Client: The target is the YhcG PDDEXK nuclease domain-containing protein, with this sequence: MVYERTALSRKPEETIRQELSDLRQHQQVAPDLLLKDPYVLDFLGLSDRYLEKDLEDAILREMEQFLLEMGAGFTFVARQKRLQIDDDDFYLDLLFYNHKLNRLVAVELKLGAFKHEYKSQMELCLRWLARHEQERHEEPPIGIILCAG

The starting minibinder is: QKDGLLNVVVVIIVLDDDDDDDDDGTSRTFVFSYEIDADTDIEEIIMFIIQALAEALEIVINEEADEGASGSQ

Consultant: All the structures and binding effects discussed here are predictions, and none comes from a measurement.

Client: Can L53I+E64D be regarded as beneficial for engaging the target?

Consultant: No, it is predicted to be inconsequential, so the starting design stays. In the binder's helix, L53 rests against target M63, I144 and L146, whereas I53 reaches only I144. The shorter D64 keeps the salt bridge to target R103. The binder shifts and gains a backbone hydrogen bond and a salt bridge near the target's N-terminus, which may offset the lost packing.

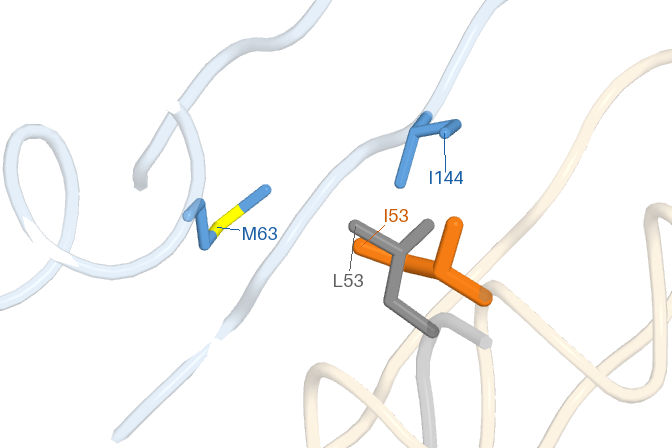
L53I near target M63 and I144, with the old binder overlaid on the new pose, the old side chain gray, the new one orange and target residues blue. In every panel, a dashed line is a polar contact in that particular model; a bond that most other predictions lack is treated as absent in the text.

Client: Does G25R+L57Y leave binding intact?

Consultant: Yes, predicted binding is essentially untouched, and neither replacement is kept. In a binder loop, R25 makes a backbone hydrogen bond to target R127, which G25 only grazes. The larger Y57 leaves target I144 for F74, K100 and L101, while binder I50 loses target E62 and M63. The gains and losses appear to cancel.

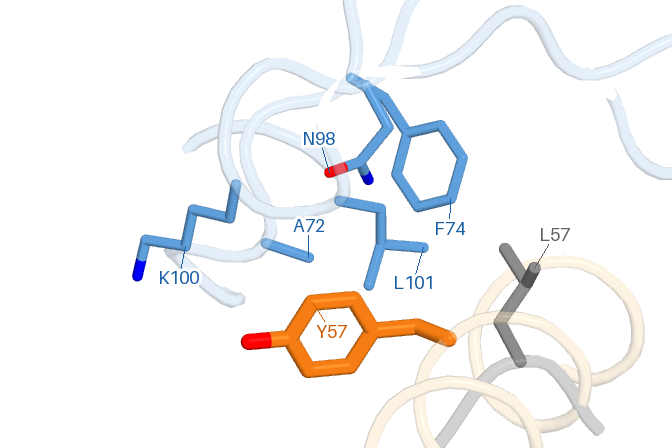
L57Y with target F74, K100 and L101.

Client: Is the D17P+G25E variant worse at binding than the best design so far?

Consultant: No, it is modelled as equivalent and is set aside. Binder P17 lies against target P140 just as D17 does, and E25, like the glycine, hardly meets target R127. These loop positions seem tolerant.

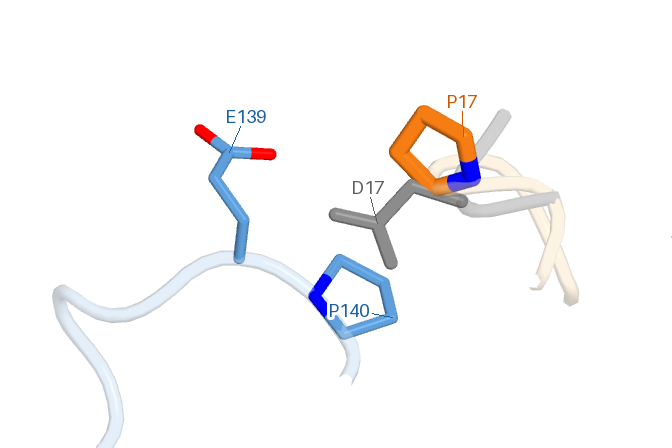
D17P beside target E139 and P140.

Client: Is I12G+I49H beneficial?

Consultant: No, it is predicted to be detrimental. Binder I12, in the first strand, covers target I144, and glycine has no side chain to do that. Helix residue I49 sits against target I59, L146 and A148, while the more polar H49 finds no stable partner. The binder adopts a different pose, plausibly because both replacements remove hydrophobic packing.

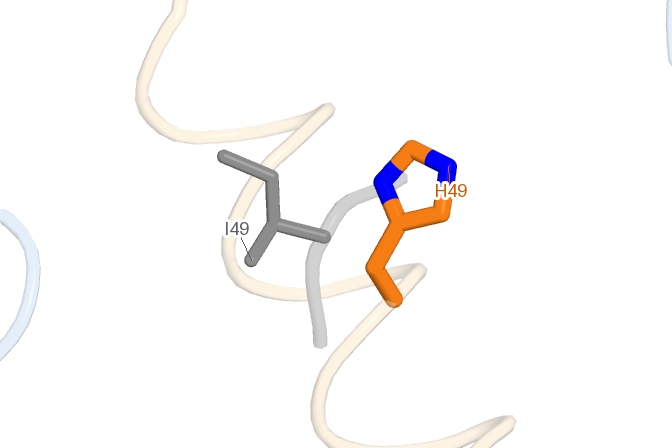
I49H, with no target residue close enough to be drawn.

Client: Does binding survive V11F+L15F?

Consultant: No, the pair impairs predicted binding. Binder F11 keeps the valine's contact with target F114 and its backbone bond to I145, and adds packing on I145. F15 stays on target L126 and R127 but trades P140 for E123. Meanwhile the binder's helix loses contacts with target I59, E62 and M63, so the extra bulk on the strand may unseat it.

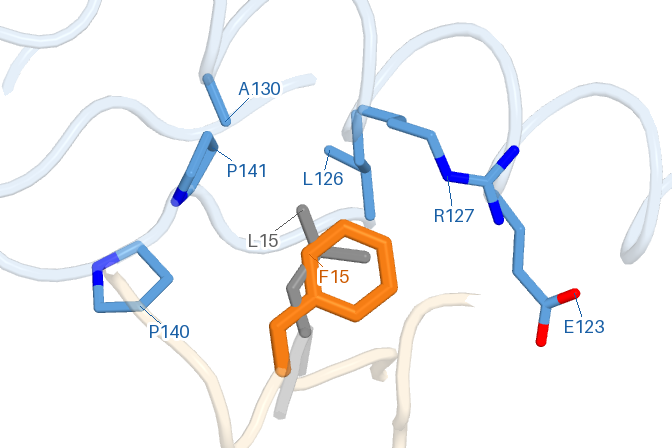
L15F among target E123, L126, R127 and P140.

Client: Does V9W+I49F bind worse than the best design so far?

Consultant: No, it is computed to be equivalent and is not adopted. Binder W9 retains the backbone bond to target C147 and adds packing on A113, F114 and C147. F49 keeps the isoleucine's partners and also reaches target L109 and C147, though binder I50 loses target M63. There seems to be room for aromatic rings here, without a net gain.

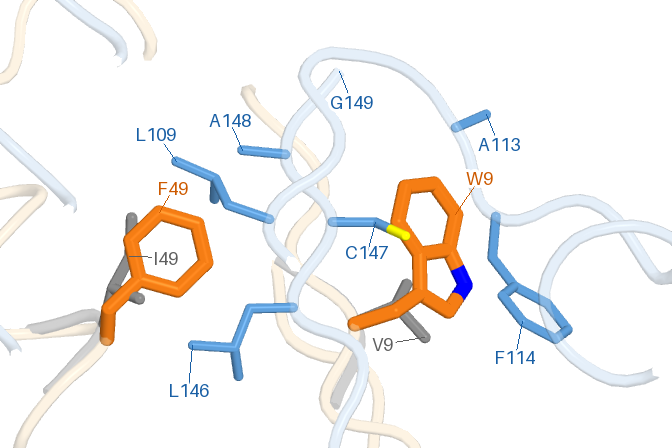
V9W+I49F around target L109, F114, L146, C147 and A148.

Client: Would V9P+I42E help engage the target?

Consultant: No, it is expected to be detrimental. Binder P9 still bonds to the backbone of target C147, but binder N7 loses its backbone bond to target G149. Proline lacks an amide hydrogen and suits strands poorly, which could disturb the pairing. In the helix, I42 rests on target L55, whereas the charged E42 only brushes it and other leucines. Either replacement could be responsible.

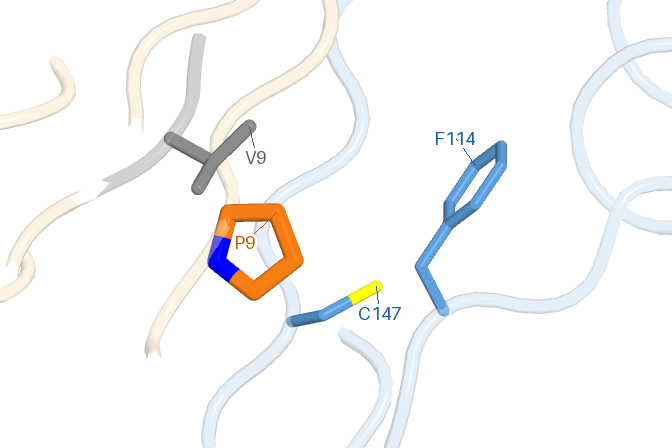
V9P next to target F114 and C147.

Client: Does D41T+E44A preserve binding?

Consultant: Yes, it is essentially unchanged in the prediction, and the starting design remains. Binder position 41 has no lasting target contact either way, and A44 merely skims target R24 where E44 has no partner. The helix shifts, with binder I46 moving from target I59 to M63 and F66, apparently exchanging one hydrophobic contact for others.

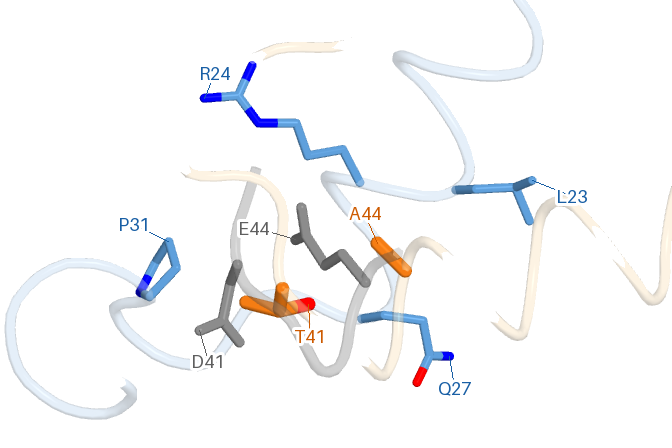
D41T+E44A with target L23, R24, Q27 and P31.

Client: Is L6K+I50R a worse binder than the best design so far?

Consultant: No, it is predicted to be equivalent, and it is not retained. Binder K6 lies against target G149 as the leucine does. R50 holds target F66 but gives up the isoleucine's contacts with E62 and M63. Binder I49 and L53 pick up target M63 and F66, respectively, which may compensate.

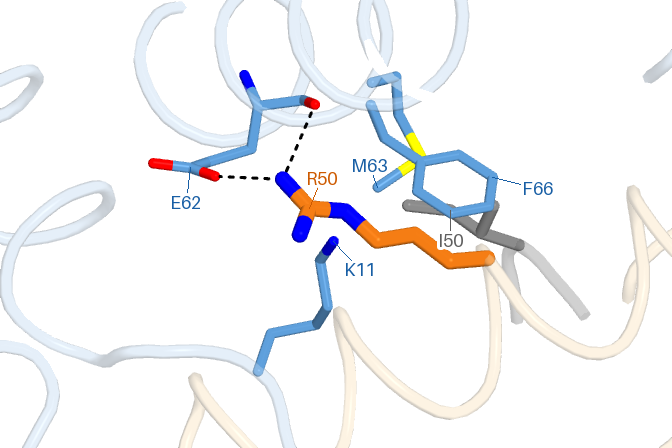
I50R near target E62, M63 and F66.

Client: Can S27F+G68M be considered beneficial?

Consultant: Yes, the predicted benefit is large, and this candidate becomes the best design so far. In the binder's second strand, S27 hydrogen-bonds to target E123, whereas F27 spreads across E123, L126 and R127, taking over the latter two from binder L15. Even charged residues offer carbon stretches for a ring to lie on. Late in the helix, M68 reaches target L101, where glycine has no stable contact. Binder G25 also gains a backbone bond to target R127, and binder I61 meets target F74. Broader nonpolar coverage is a likely explanation, but the credit cannot be divided between the replacements.

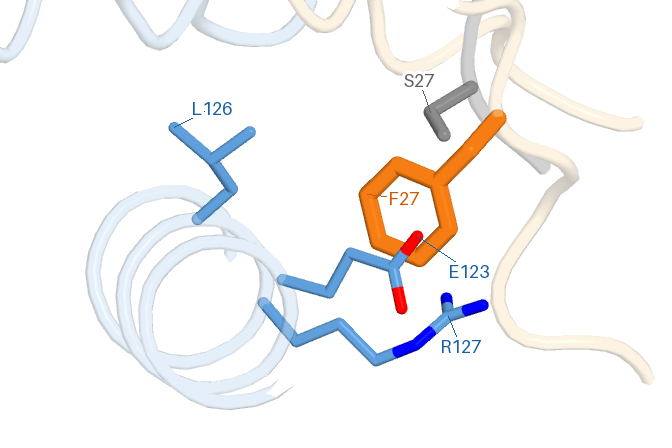
S27F with target E123, L126 and R127.

Client: Does I13L+Q51M leave binding intact?

Consultant: Yes, modelled binding is essentially the same, so neither is carried forward. Binder L13 keeps the backbone bond to target G143 and the packing on K119, M122 and L126, dropping only E123. A similarly sized hydrophobic residue seems to serve. Binder position 51 has no persistent target contact with either side chain.

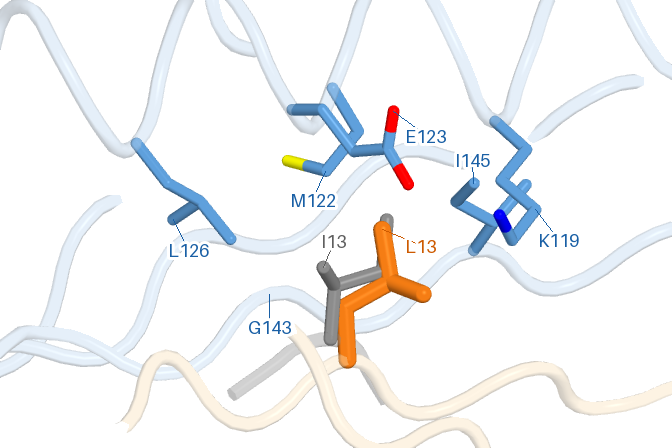
I13L among target K119, M122, E123 and L126.

Client: Is the I36E+A65L variant worse than the best design so far?

Consultant: No, it is predicted to bind better and becomes the new best. Binder position 36 stays off the interface. In the helix, A65 scarcely reaches target K100 and L101, while the longer L65 settles against both. That added packing is the likelier cause, and it comes despite binder I42 losing target L55, but an indirect effect of E36 cannot be excluded.

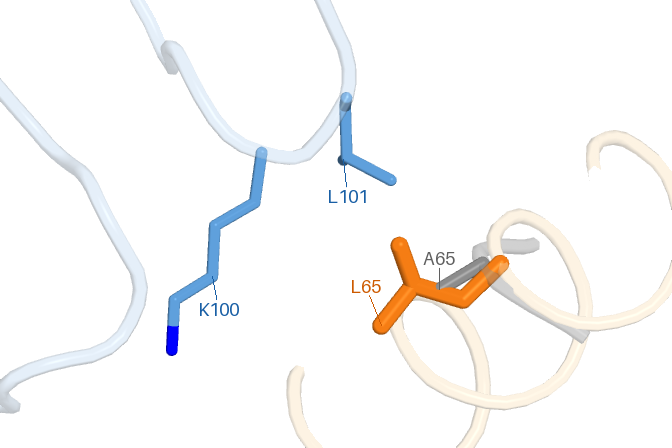
A65L beside target K100 and L101.

Client: Is V8I+V9E beneficial for engagement?

Consultant: No, it is computed to be detrimental. Binder I8 adds target A148 to the valine's contact with L146. E9 keeps the backbone bond to target C147 and adds a hydrogen bond to the backbone of F114. However, binder D24 and G25 lose their backbone bonds to target R127. That loss may matter, as may placing a charge beside a nonpolar surface, but the local contacts alone do not explain the decline.

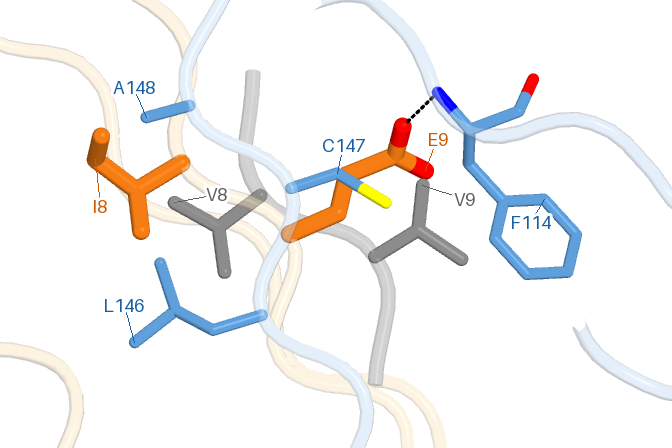
V8I+V9E with target F114, L146, C147 and A148.

Client: Does binding hold up with V11A+V14F?

Consultant: No, predicted binding is impaired. Binder A11 still touches target F114 and bonds to the backbone of I145, and F14 still lies on target I142. Alanine offers less surface and favors strands less than valine, while phenylalanine adds bulk. Either could explain the shift that separates binder L15 from target P140 and breaks binder D24's bond to target R127.

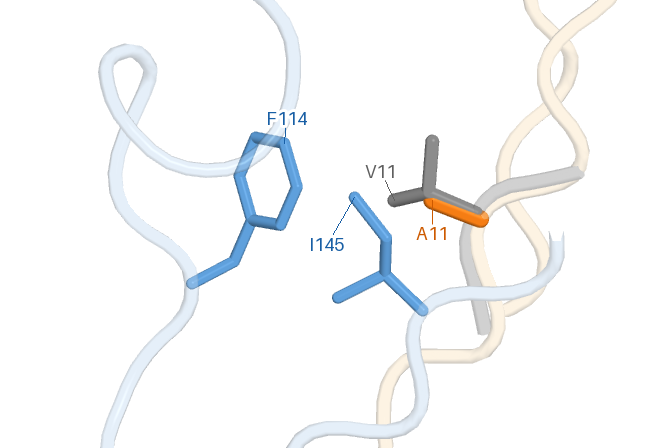
V11A near target F114 and I145.

Client: Does T40P+I46V bind less well than the best design so far?

Consultant: Yes, it is predicted to be worse. Binder I46 spans target L55, I59 and E62, but the shorter V46 reaches only E62, and the binder loop's bonds to target R127 go too. Lost hydrophobic reach is a plausible cause. Binder position 40 makes no steady target contact, though proline could alter the loop leading into the helix.

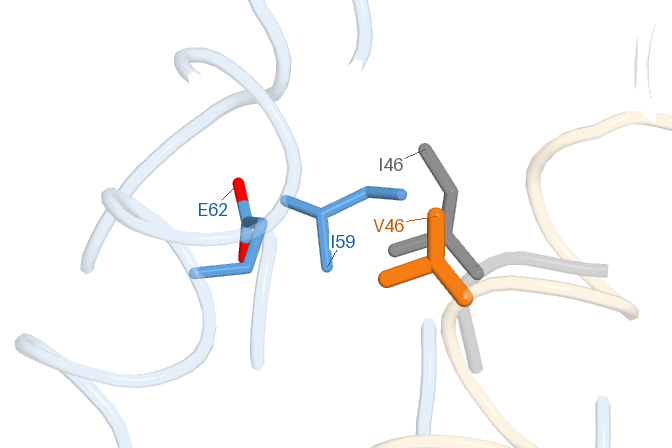
I46V with target I59 and E62.

Client: Can N7H+E64D be regarded as beneficial?

Consultant: No, it is modelled as detrimental. Binder H7 preserves the backbone bond to target G149, but D64 loses the salt bridge to target R103. Binder L65 also loses target K100, and binder M68 loses target L101. D64 keeps that bridge in the L53I+E64D candidate, so its shorter reach may matter only in some poses, and H7 may contribute.

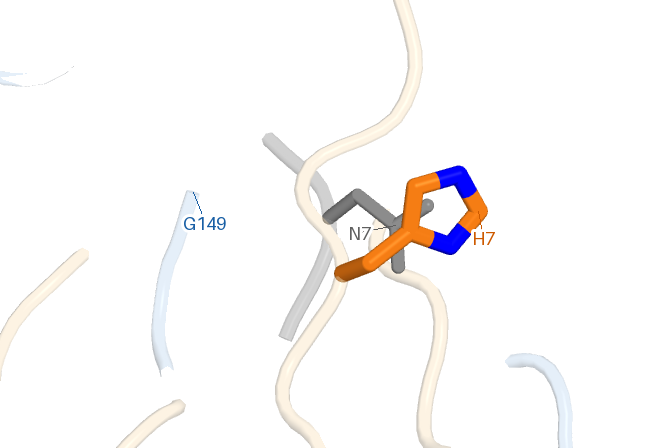
N7H beside target G149.

Client: Which design is best overall?

Consultant: The one carrying S27F+I36E+A65L+G68M. It is predicted to bind far better than the start, with a confidently modelled interface: QKDGLLNVVVVIIVLDDDDDDDDDGTFRTFVFSYEEDADTDIEEIIMFIIQALAEALEIVINEELDEMASGSQ

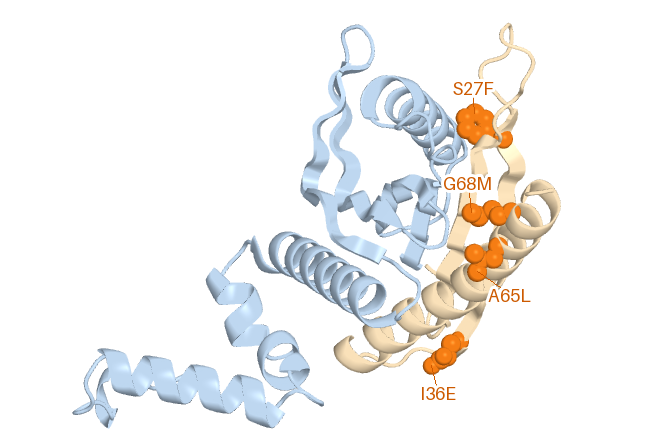
The whole final complex, with the target pale blue, the binder pale orange and side chains that differ from the start as orange spheres.

Client: What does this target want from a binder?

Consultant: The predictions favor a strand that pairs with the target's own, with binder positions 7, 9, 11 and 13 bonding to the backbone of target G149, C147, I145 and G143. Medium-sized hydrophobic side chains suit binder positions 10 to 15, and either isoleucine or leucine serves at 13.

Alongside it, they favor a helix with a hydrophobic face: binder I46, I49, I50 and L53 cover target L55, I59, M63, F66 and L146, and binder L57 and I61 reach target F74. The improved candidates add an aromatic ring at binder position 27, over target E123, L126 and R127, and leucine and methionine at 65 and 68, against target L101. Glutamate at binder position 64 maintains the salt bridge to target R103.

Because the replacements come in pairs, the cautions are inferences. The predictions argue against glycine or proline in the pairing strand, glutamate at binder position 9, smaller side chains at 11 and 46, histidine at 49, and combined aromatic bulk at 11 and 15. Extra contacts alone are no guarantee, so the favored additions are those that leave the strand and helix well seated.